Client: The target is the acyl carrier protein from Chitinophaga sp.

Its sequence: MSDINTFRKNFVGIFPKEPANLTNDTIFRSIPEWDSMAALALIAMLDDEYKIEVEIEELKQANTINELYSFVQSKS

The starting nanobody, with both chains numbered sequentially: QVQLQESGGGLVQAGGSLRLSCAASGGTSSIKAMGWFRQAPGKEREFVAASKVSGDSTYYADSVRGRFTISRDNAKNTVYLEMNSLKPEDTAVYYCAAIRGRPYYILYPSGIDFWGQGTQVTVSS

Backbone model:
Amino acid sequence: MSDINTFRKNFVGIFPKEPANLTNDTIFRSIPEWDSMAALALIAMLDDEYKIEVEIEELKQANTINELYSFVQSKS
Amino acid sequence: QVQLQESGGGLVQAGGSLRLSCAASGGTSSIKAMGWFRQAPGKEREFVAASKVSGDSTYYADSVRGRFTISRDNAKNTVYLEMNSLKPEDTAVYYCAAIRGRPYYILYPSGIDFWGQGTQVTVSS
Repeated sequence: MSDINTFRKNFVGIFPKEPANLTNDTIFRSIPEWDSMAALALIAMLDDEYKIEVEIEELKQANTINELYSFVQSKS
Repeated sequence: QVQLQESGGGLVQAGGSLRLSCAASGGTSSIKAMGWFRQAPGKEREFVAASKVSGDSTYYADSVRGRFTISRDNAKNTVYLEMNSLKPEDTAVYYCAAIRGRPYYILYPSGIDFWGQGTQVTVSS
């Protein structure tokens, strides 16, 4: 399992225009860069980088990078 | 050089079906994902569907989920798009796309390393 700083870089990398000033506690669905493709890109990134297959419904439990990282750790 | 050749486009009535094919040639061992984008007149090129070369992961835009199916023949380095229940809104030039980088970059036009020439799909009402 990579550390949270690496996880945040991978998360930011799902966006074609990278969001600025994200913290691990930012509510990521509220940022202007979040759109319908972002959810799909997140699922694809988790499959590619962390080898977990998740559904959109499972991801709704996590609203911050911290929460998402904890969710991914629970699936490892 | 990787080259992508699409085929299977054409004219079809609403509710009909088409199957698109895209054969990759050249340095195909470097390809990590293949997929399809489309561009309707006056619109931006948009993601349709993609498949990773390794594993079984496939991805679909919400507008086509449940109607389109992407599949892959690794022996032929070919990806297929089976389009069912076609609507006039599906009318577009369909482009095959491939990437060598991280597979999830297939979801964005800016992440694509190789494009096909495009094949026209026209769905009449």

Consultant: All structures and binding effects here come from a prediction model, not a laboratory test.

Client: What do G55S and G111F do?

Consultant: They are predicted to be neutral, so the parent, our best design so far, stays. Binder position 55, in CDR2, makes no lasting contact as glycine or serine. In CDR3, Phe111 reaches the target's Pro16, which glycine does not, but with no net gain.

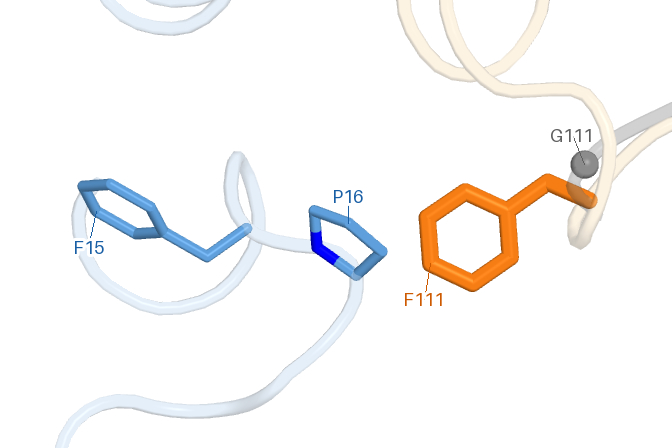
G111F near target Phe15 and Pro16, with the old side chain gray, the new one orange and target residues blue. Only one of the repeated predictions is pictured each time, with dashes for its possible hydrogen bonds; a bond that most other predictions lack is treated as absent in the text.

Client: What about Y108S with S110F, both in CDR3?

Consultant: The pair ranks worse. The parent's Tyr108 lies against target Pro16 and Ala41 and hydrogen-bonds to the Ile14 backbone, while its Ser110 only grazes Pro16. The variant cannot be placed reliably, so losing the tyrosine ring is only a possible cause.

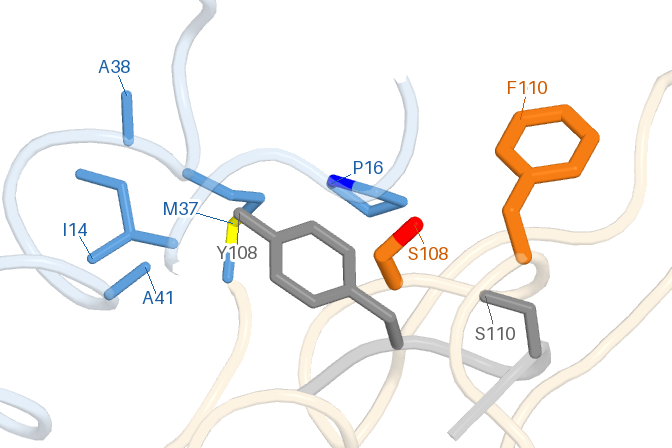
Y108S and S110F beside target Ile14, Pro16 and Ala41.

Client: And D56G with Y104S?

Consultant: The ranking is about level, and the parent stays. Binder position 56 has no stable contact either way. Tyr104 in CDR3 spreads over target Ile14, Ala44, Met45, Asp48 and Glu49; serine keeps Ala44 and makes a backbone hydrogen bond to Asp48. That large ring appears dispensable.

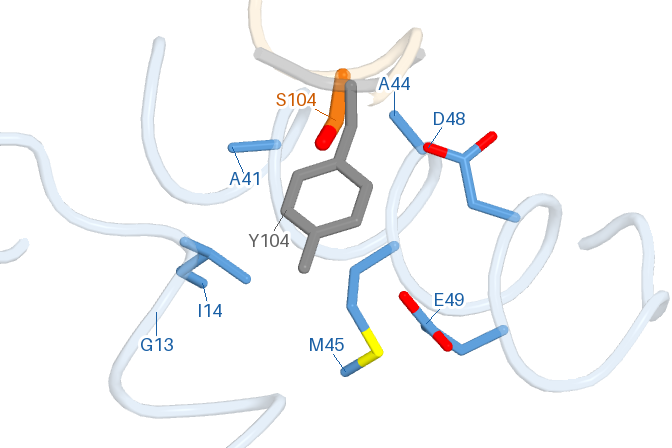
Y104S among target Ile14, Ala44, Met45, Asp48 and Glu49.

Client: How do R102Y and Y108H fare?

Consultant: They come out behind in the prediction. The parent's Arg102, in CDR3, forms a salt bridge with target Glu49, which tyrosine cannot do, and histidine is smaller and more polar than the binder's Tyr108. Either could matter, but the variant's pose is too uncertain to tell.

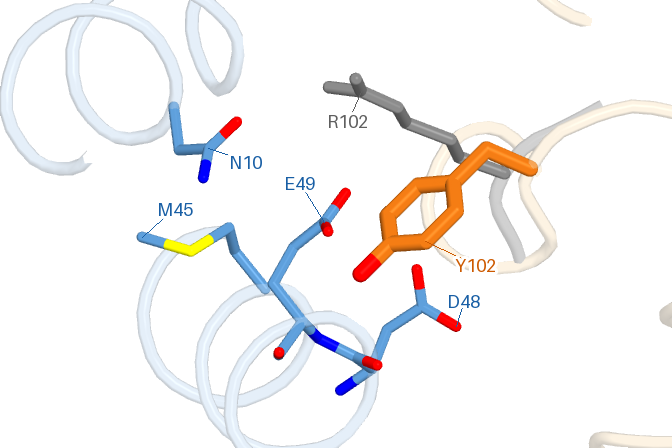
R102Y, overlaid on the parent's pose, near target Asp48 and Glu49.

Client: What happens with K32R and P109E?

Consultant: They are computed to be neutral and are not kept. Neither binder position, 32 in CDR1 or 109 in CDR3, engages the target consistently before or after, which probably explains it.

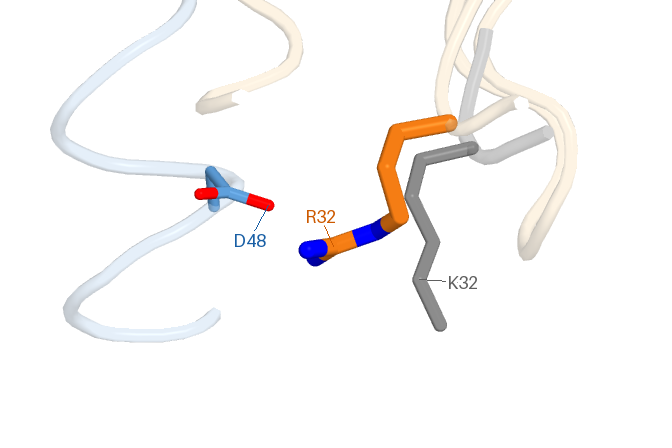
K32R with target Asp48.

Client: Suppose CDR2 takes S57D and Y59L?

Consultant: That is predicted to be deleterious. The parent's Ser57 and Tyr59 both hydrogen-bond to target Asp47, and the tyrosine also covers Leu40 and Ala44. Aspartate might repel Asp47 and leucine has no hydroxyl to offer, though no dependable pose confirms either idea.

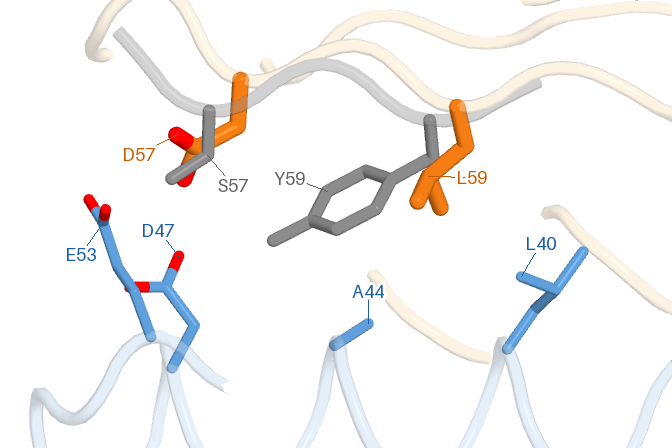
Y59L and S57D near target Leu40, Ala44 and Asp47.

Client: And S57N with L107I?

Consultant: This variant ranks worse. The edits replace the binder serine bonded to target Asp47 and the CDR3 leucine resting on target Met37, Leu40 and Ala41. Isoleucine branches closer to the backbone and may fit that patch poorly, but the placement is unresolved and the cause remains open.

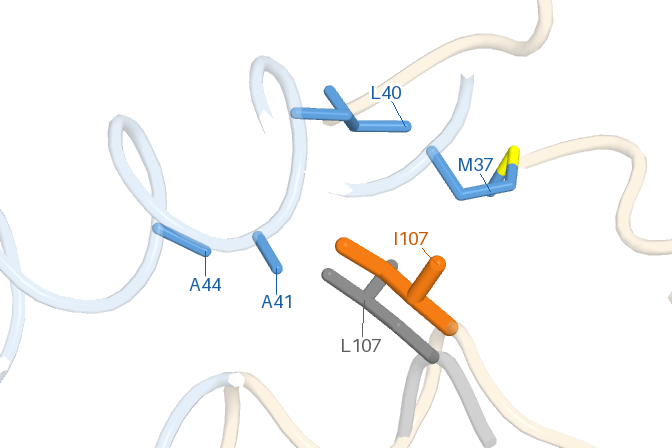
L107I beside target Met37, Leu40 and Ala41.

Client: What of Y104M and Y108D?

Consultant: They are computed to be unfavorable, and no trustworthy pose emerges. Both binder tyrosines touch target Ile14 in the parent. Since position 104 accepts serine, I suspect the change at 108, which swaps a ring against target Pro16 and Ala41 for a short, charged group.

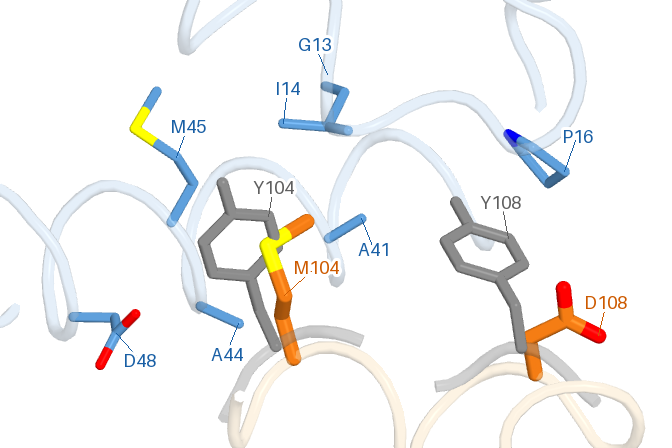
Y104M and Y108D near target Ile14, Pro16, Ala41 and Met45.

Client: Where does K52R with G111R land?

Consultant: It comes out ahead in the prediction and becomes the parent. In CDR2, Lys52 pairs with target Asp47, whereas arginine's broad guanidinium group bridges Asp47 and Asp48, though it too sits near the like-charged target Lys51. The binder's Arg111 adds a hydrogen bond to the target's Phe15 backbone. Either edit could supply the gain.

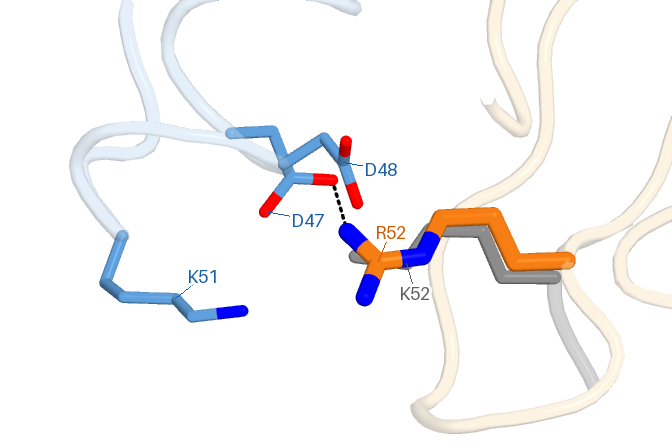
K52R beside target Asp47, Asp48 and Lys51.

Client: What do Y104R and L107F do on that parent?

Consultant: They rank far better, and both are carried forward. The binder's Arg104 gives up tyrosine's packing on target Ile14 and Asp48, but still lies along Ala44 and Met45 and forms a salt bridge with Glu49. Its hydrocarbon stem and charged tip seem suited to this border between nonpolar and acidic surface. Binder Phe107 keeps leucine's contacts with target Met37, Leu40 and Ala41 and extends to Ala44, while binder Tyr108 now meets Met37. The credit cannot be divided.

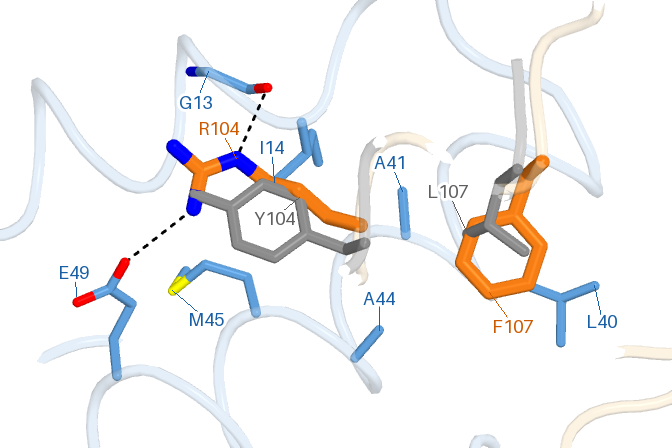
Y104R and L107F with target Leu40, Ala41, Ala44, Met45 and Glu49.

Client: And F107L with Y108R?

Consultant: They come out far behind in the prediction. Binder Leu107 no longer reaches target Ala44. Binder Arg108 keeps target Pro16, bonds to the Ile14 backbone and pairs with Asp35, but loses Met37. The new polar links apparently do not make up for the lost aromatic packing.

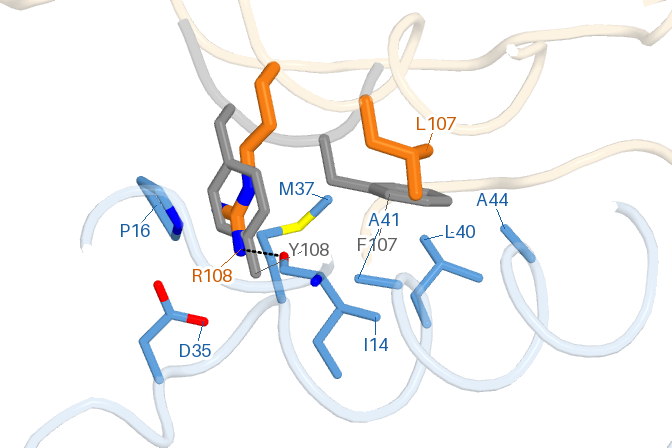
Y108R and F107L near target Pro16, Asp35, Met37 and Ala44.

Client: How about R102Q with R111N?

Consultant: This step is predicted to be beneficial and gives a new parent. The binder's Gln102 trades a salt bridge with target Glu49 for packing on Asp48, which binder Arg104 now packs against too. Binder Arg111 only brushes target Phe15 and Pro16 by now, and asparagine makes no persistent contact. Perhaps a neutral residue at 102 lets Arg104 settle against the acids, though neither edit is tested alone.

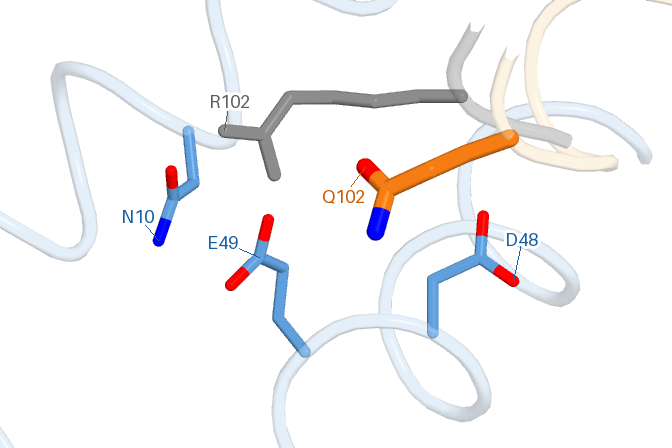
R102Q near target Asp48 and Glu49.

Client: What follows from Q102H and P103N?

Consultant: They are computed to be strongly unfavorable. Binder His102 only skims target Asp48 and Glu49. Binder Asn103 gains a hydrogen bond to Asp48, where proline makes light contact, but Arg104 loses its backbone bond to that residue and binder Arg52 stops packing on target Asp47. Proline's rigidity may help hold CDR3 in shape.

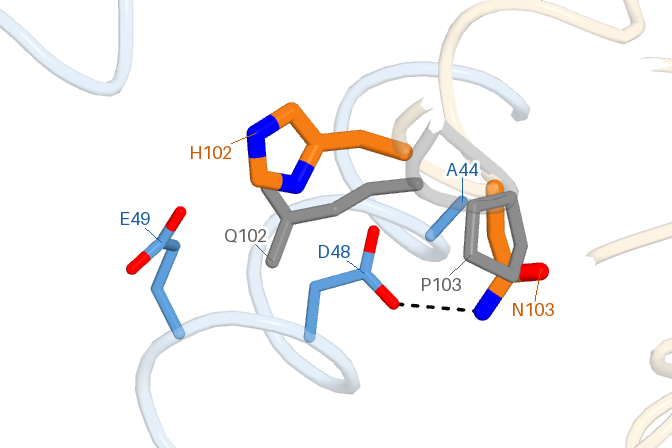
P103N and Q102H beside target Ala44, Asp48 and Glu49.

Client: And S57R with Y108F?

Consultant: They are predicted to be neutral, so the parent is unchanged. Binder Ser57 is now marginal, and arginine there reaches target Glu55 and the Val54 backbone. Binder Phe108 keeps target Pro16 and Met37 but loses tyrosine's hydrogen bonds to Asp35 and the Ala38 backbone. The ring may matter more than the hydroxyl, unless Arg57 is offsetting a loss.

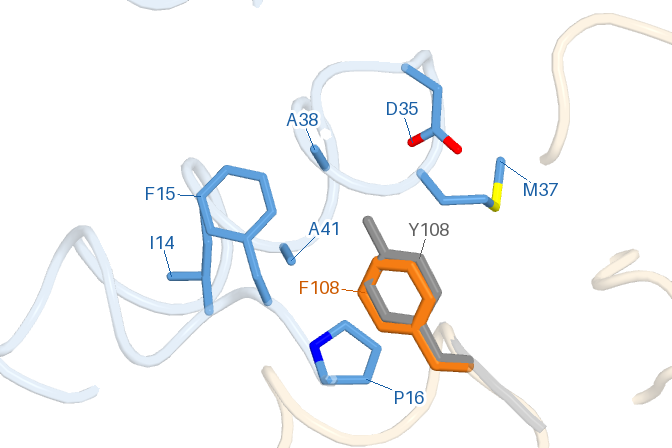
Y108F among target Pro16, Asp35, Met37 and Ala38.

Client: What is the result for Y59F and P103Y?

Consultant: They rank far worse. Binder Phe59 adds target Leu40 and Ile43 to tyrosine's Ala44 contact, and binder Tyr103 settles on Ala44. However, the binder's Arg52 loses packing on target Asp47, and its Arg104 loses packing and the backbone bond at Asp48. Added nonpolar contact seems a poor trade for unsettling those arginines.

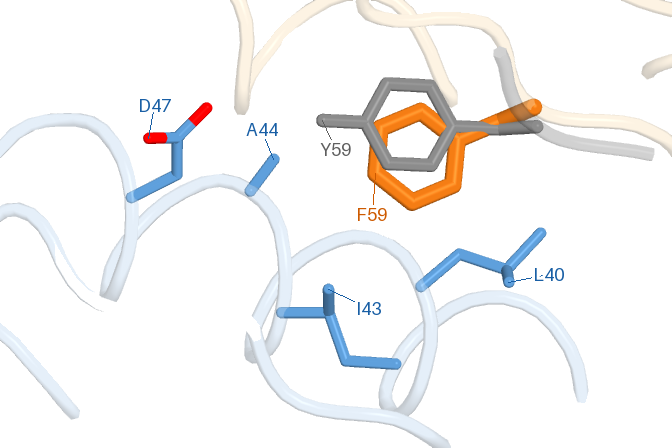
Y59F beside target Leu40, Ile43 and Ala44.

Client: What about R104A and Y105L?

Consultant: The prediction puts them far behind. Binder Ala104 still touches target Ala44 and Met45, but the salt bridges to Asp48 and Glu49 disappear, along with the backbone bond. Binder position 105 just grazes target Gly13 either way, so losing arginine is the likelier cause. The earlier serine replaced a tyrosine, with no salt bridges to lose.

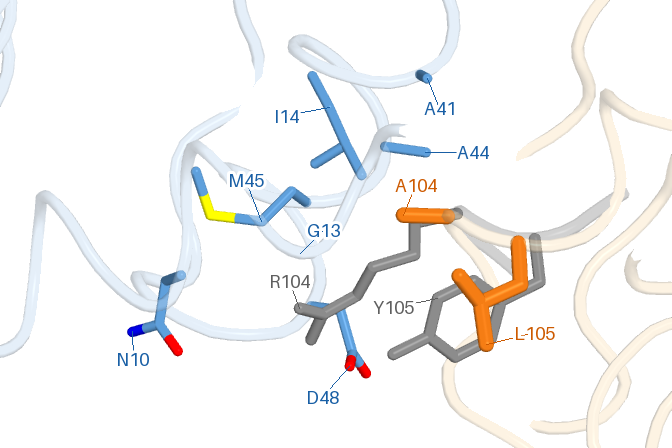
R104A and Y105L near target Gly13, Ala44, Met45 and Asp48.

Client: And R52K with Q102R?

Consultant: These reversions are predicted to be strongly deleterious. Binder Lys52 keeps only the salt bridge to target Asp47, where arginine also reaches Asp48 and the Ala44 backbone. Binder Arg102 pairs with target Glu49 again, while Arg104 lets go of Asp48 and touches Ile14. With both binder positions 52 and 104 leaving it, Asp48 looks like an important anchor.

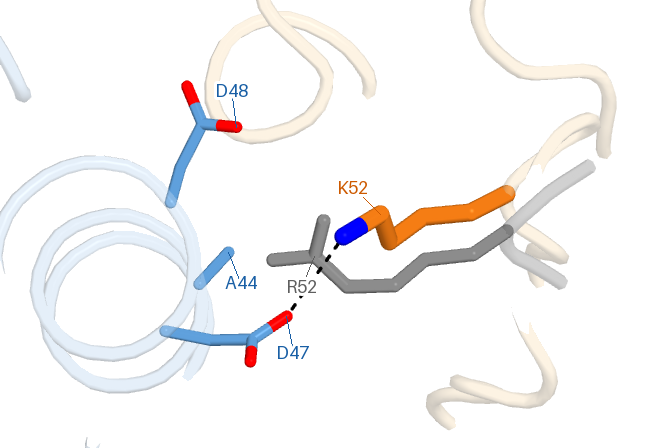
R52K beside target Ala44, Asp47 and Asp48.

Client: How do Y105T and Y108H compare with the parent?

Consultant: They rank far worse. Binder Thr105 loses the faint contact with target Gly13. Binder His108 keeps target Pro16 and Met37 but not the bonds to Asp35 and Ala38, and binder Arg104 stops packing on target Asp48 and Glu49. Phenylalanine lacks those bonds too, so histidine's smaller, more polar ring or the edit at 105 may be responsible.

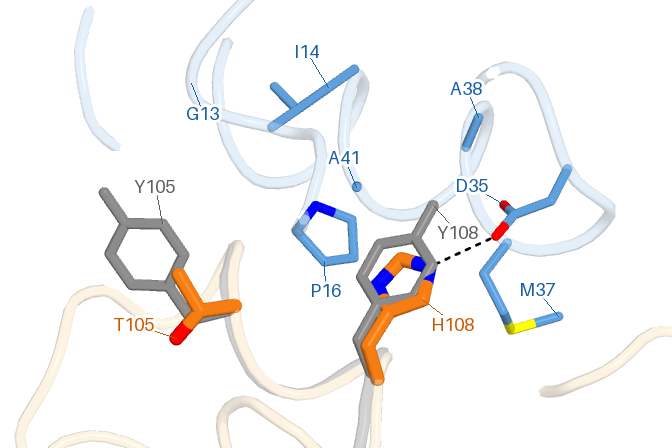
Y108H and Y105T near target Gly13, Pro16, Asp35 and Met37.

Client: And Y59H with S110A?

Consultant: They are computed to be markedly unfavorable. Binder His59 scarcely meets target Ile43 and Ala44, where tyrosine rests on Ala44, and binder Ala110 loses a slight touch on target Pro16. Binder Arg52 and Arg104 also lose packing on the target's acidic residues. Tyr59 may support that arrangement, but the contacts do not show how.

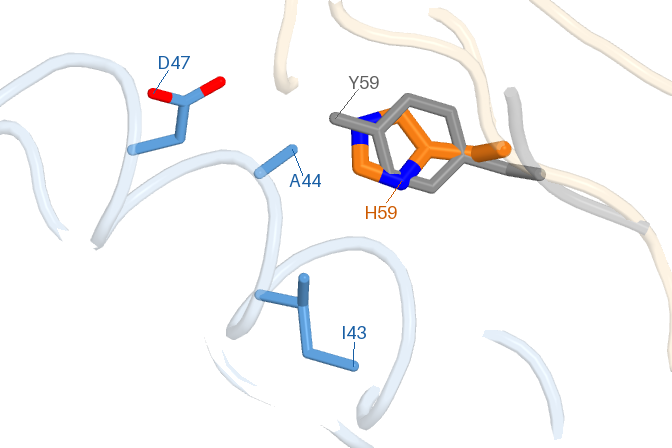
Y59H near target Ile43, Ala44 and Asp47.

Client: Which design is best overall?

Consultant: The one carrying K52R, R102Q, Y104R, L107F and G111N. It ranks far better than the start, and its predicted interface is confident.

Its sequence: QVQLQESGGGLVQAGGSLRLSCAASGGTSSIKAMGWFRQAPGKEREFVAASRVSGDSTYYADSVRGRFTISRDNAKNTVYLEMNSLKPEDTAVYYCAAIRGQPRYIFYPSNIDFWGQGTQVTVSS

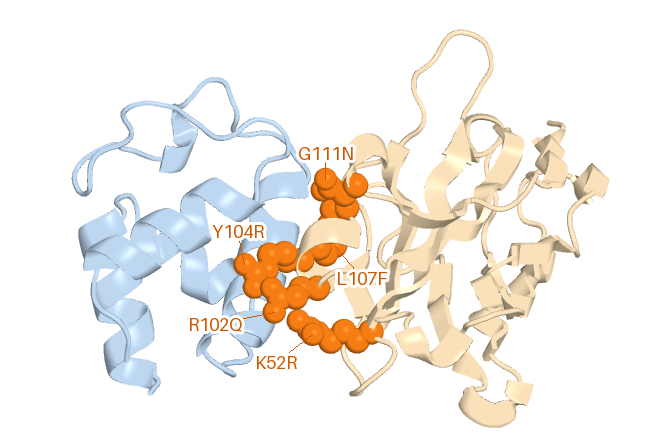
The final complex, with the target pale blue, the binder pale orange and side chains that differ from the start as orange spheres.

Client: What does this target want from a binder?

Consultant: The predictions favor arginines against its acidic residues and aromatic rings on the neighboring nonpolar surface. Binder Arg52 spans target Asp47 and Asp48, while binder Arg104 lies over Ala44 and Met45 to reach Asp48 and Glu49. Nearby, the favored binder residues are neutral Gln102, rigid Pro103 and Tyr59.

The target's Met37, Leu40, Ala41 and Ala44 patch suits phenylalanine at binder position 107, with framework Phe47 also covering Met37 and Leu40. Binder position 108 favors tyrosine, or possibly phenylalanine, against target Pro16 and Met37.

The predictions argue against small or charged residues, or histidine, at binder position 108, against replacing Tyr59 or Pro103, and against shortening either arginine. Extra contacts seem of little use if they loosen the hold on target Asp47 and Asp48. Because the edits come in pairs, each of these preferences is an inference.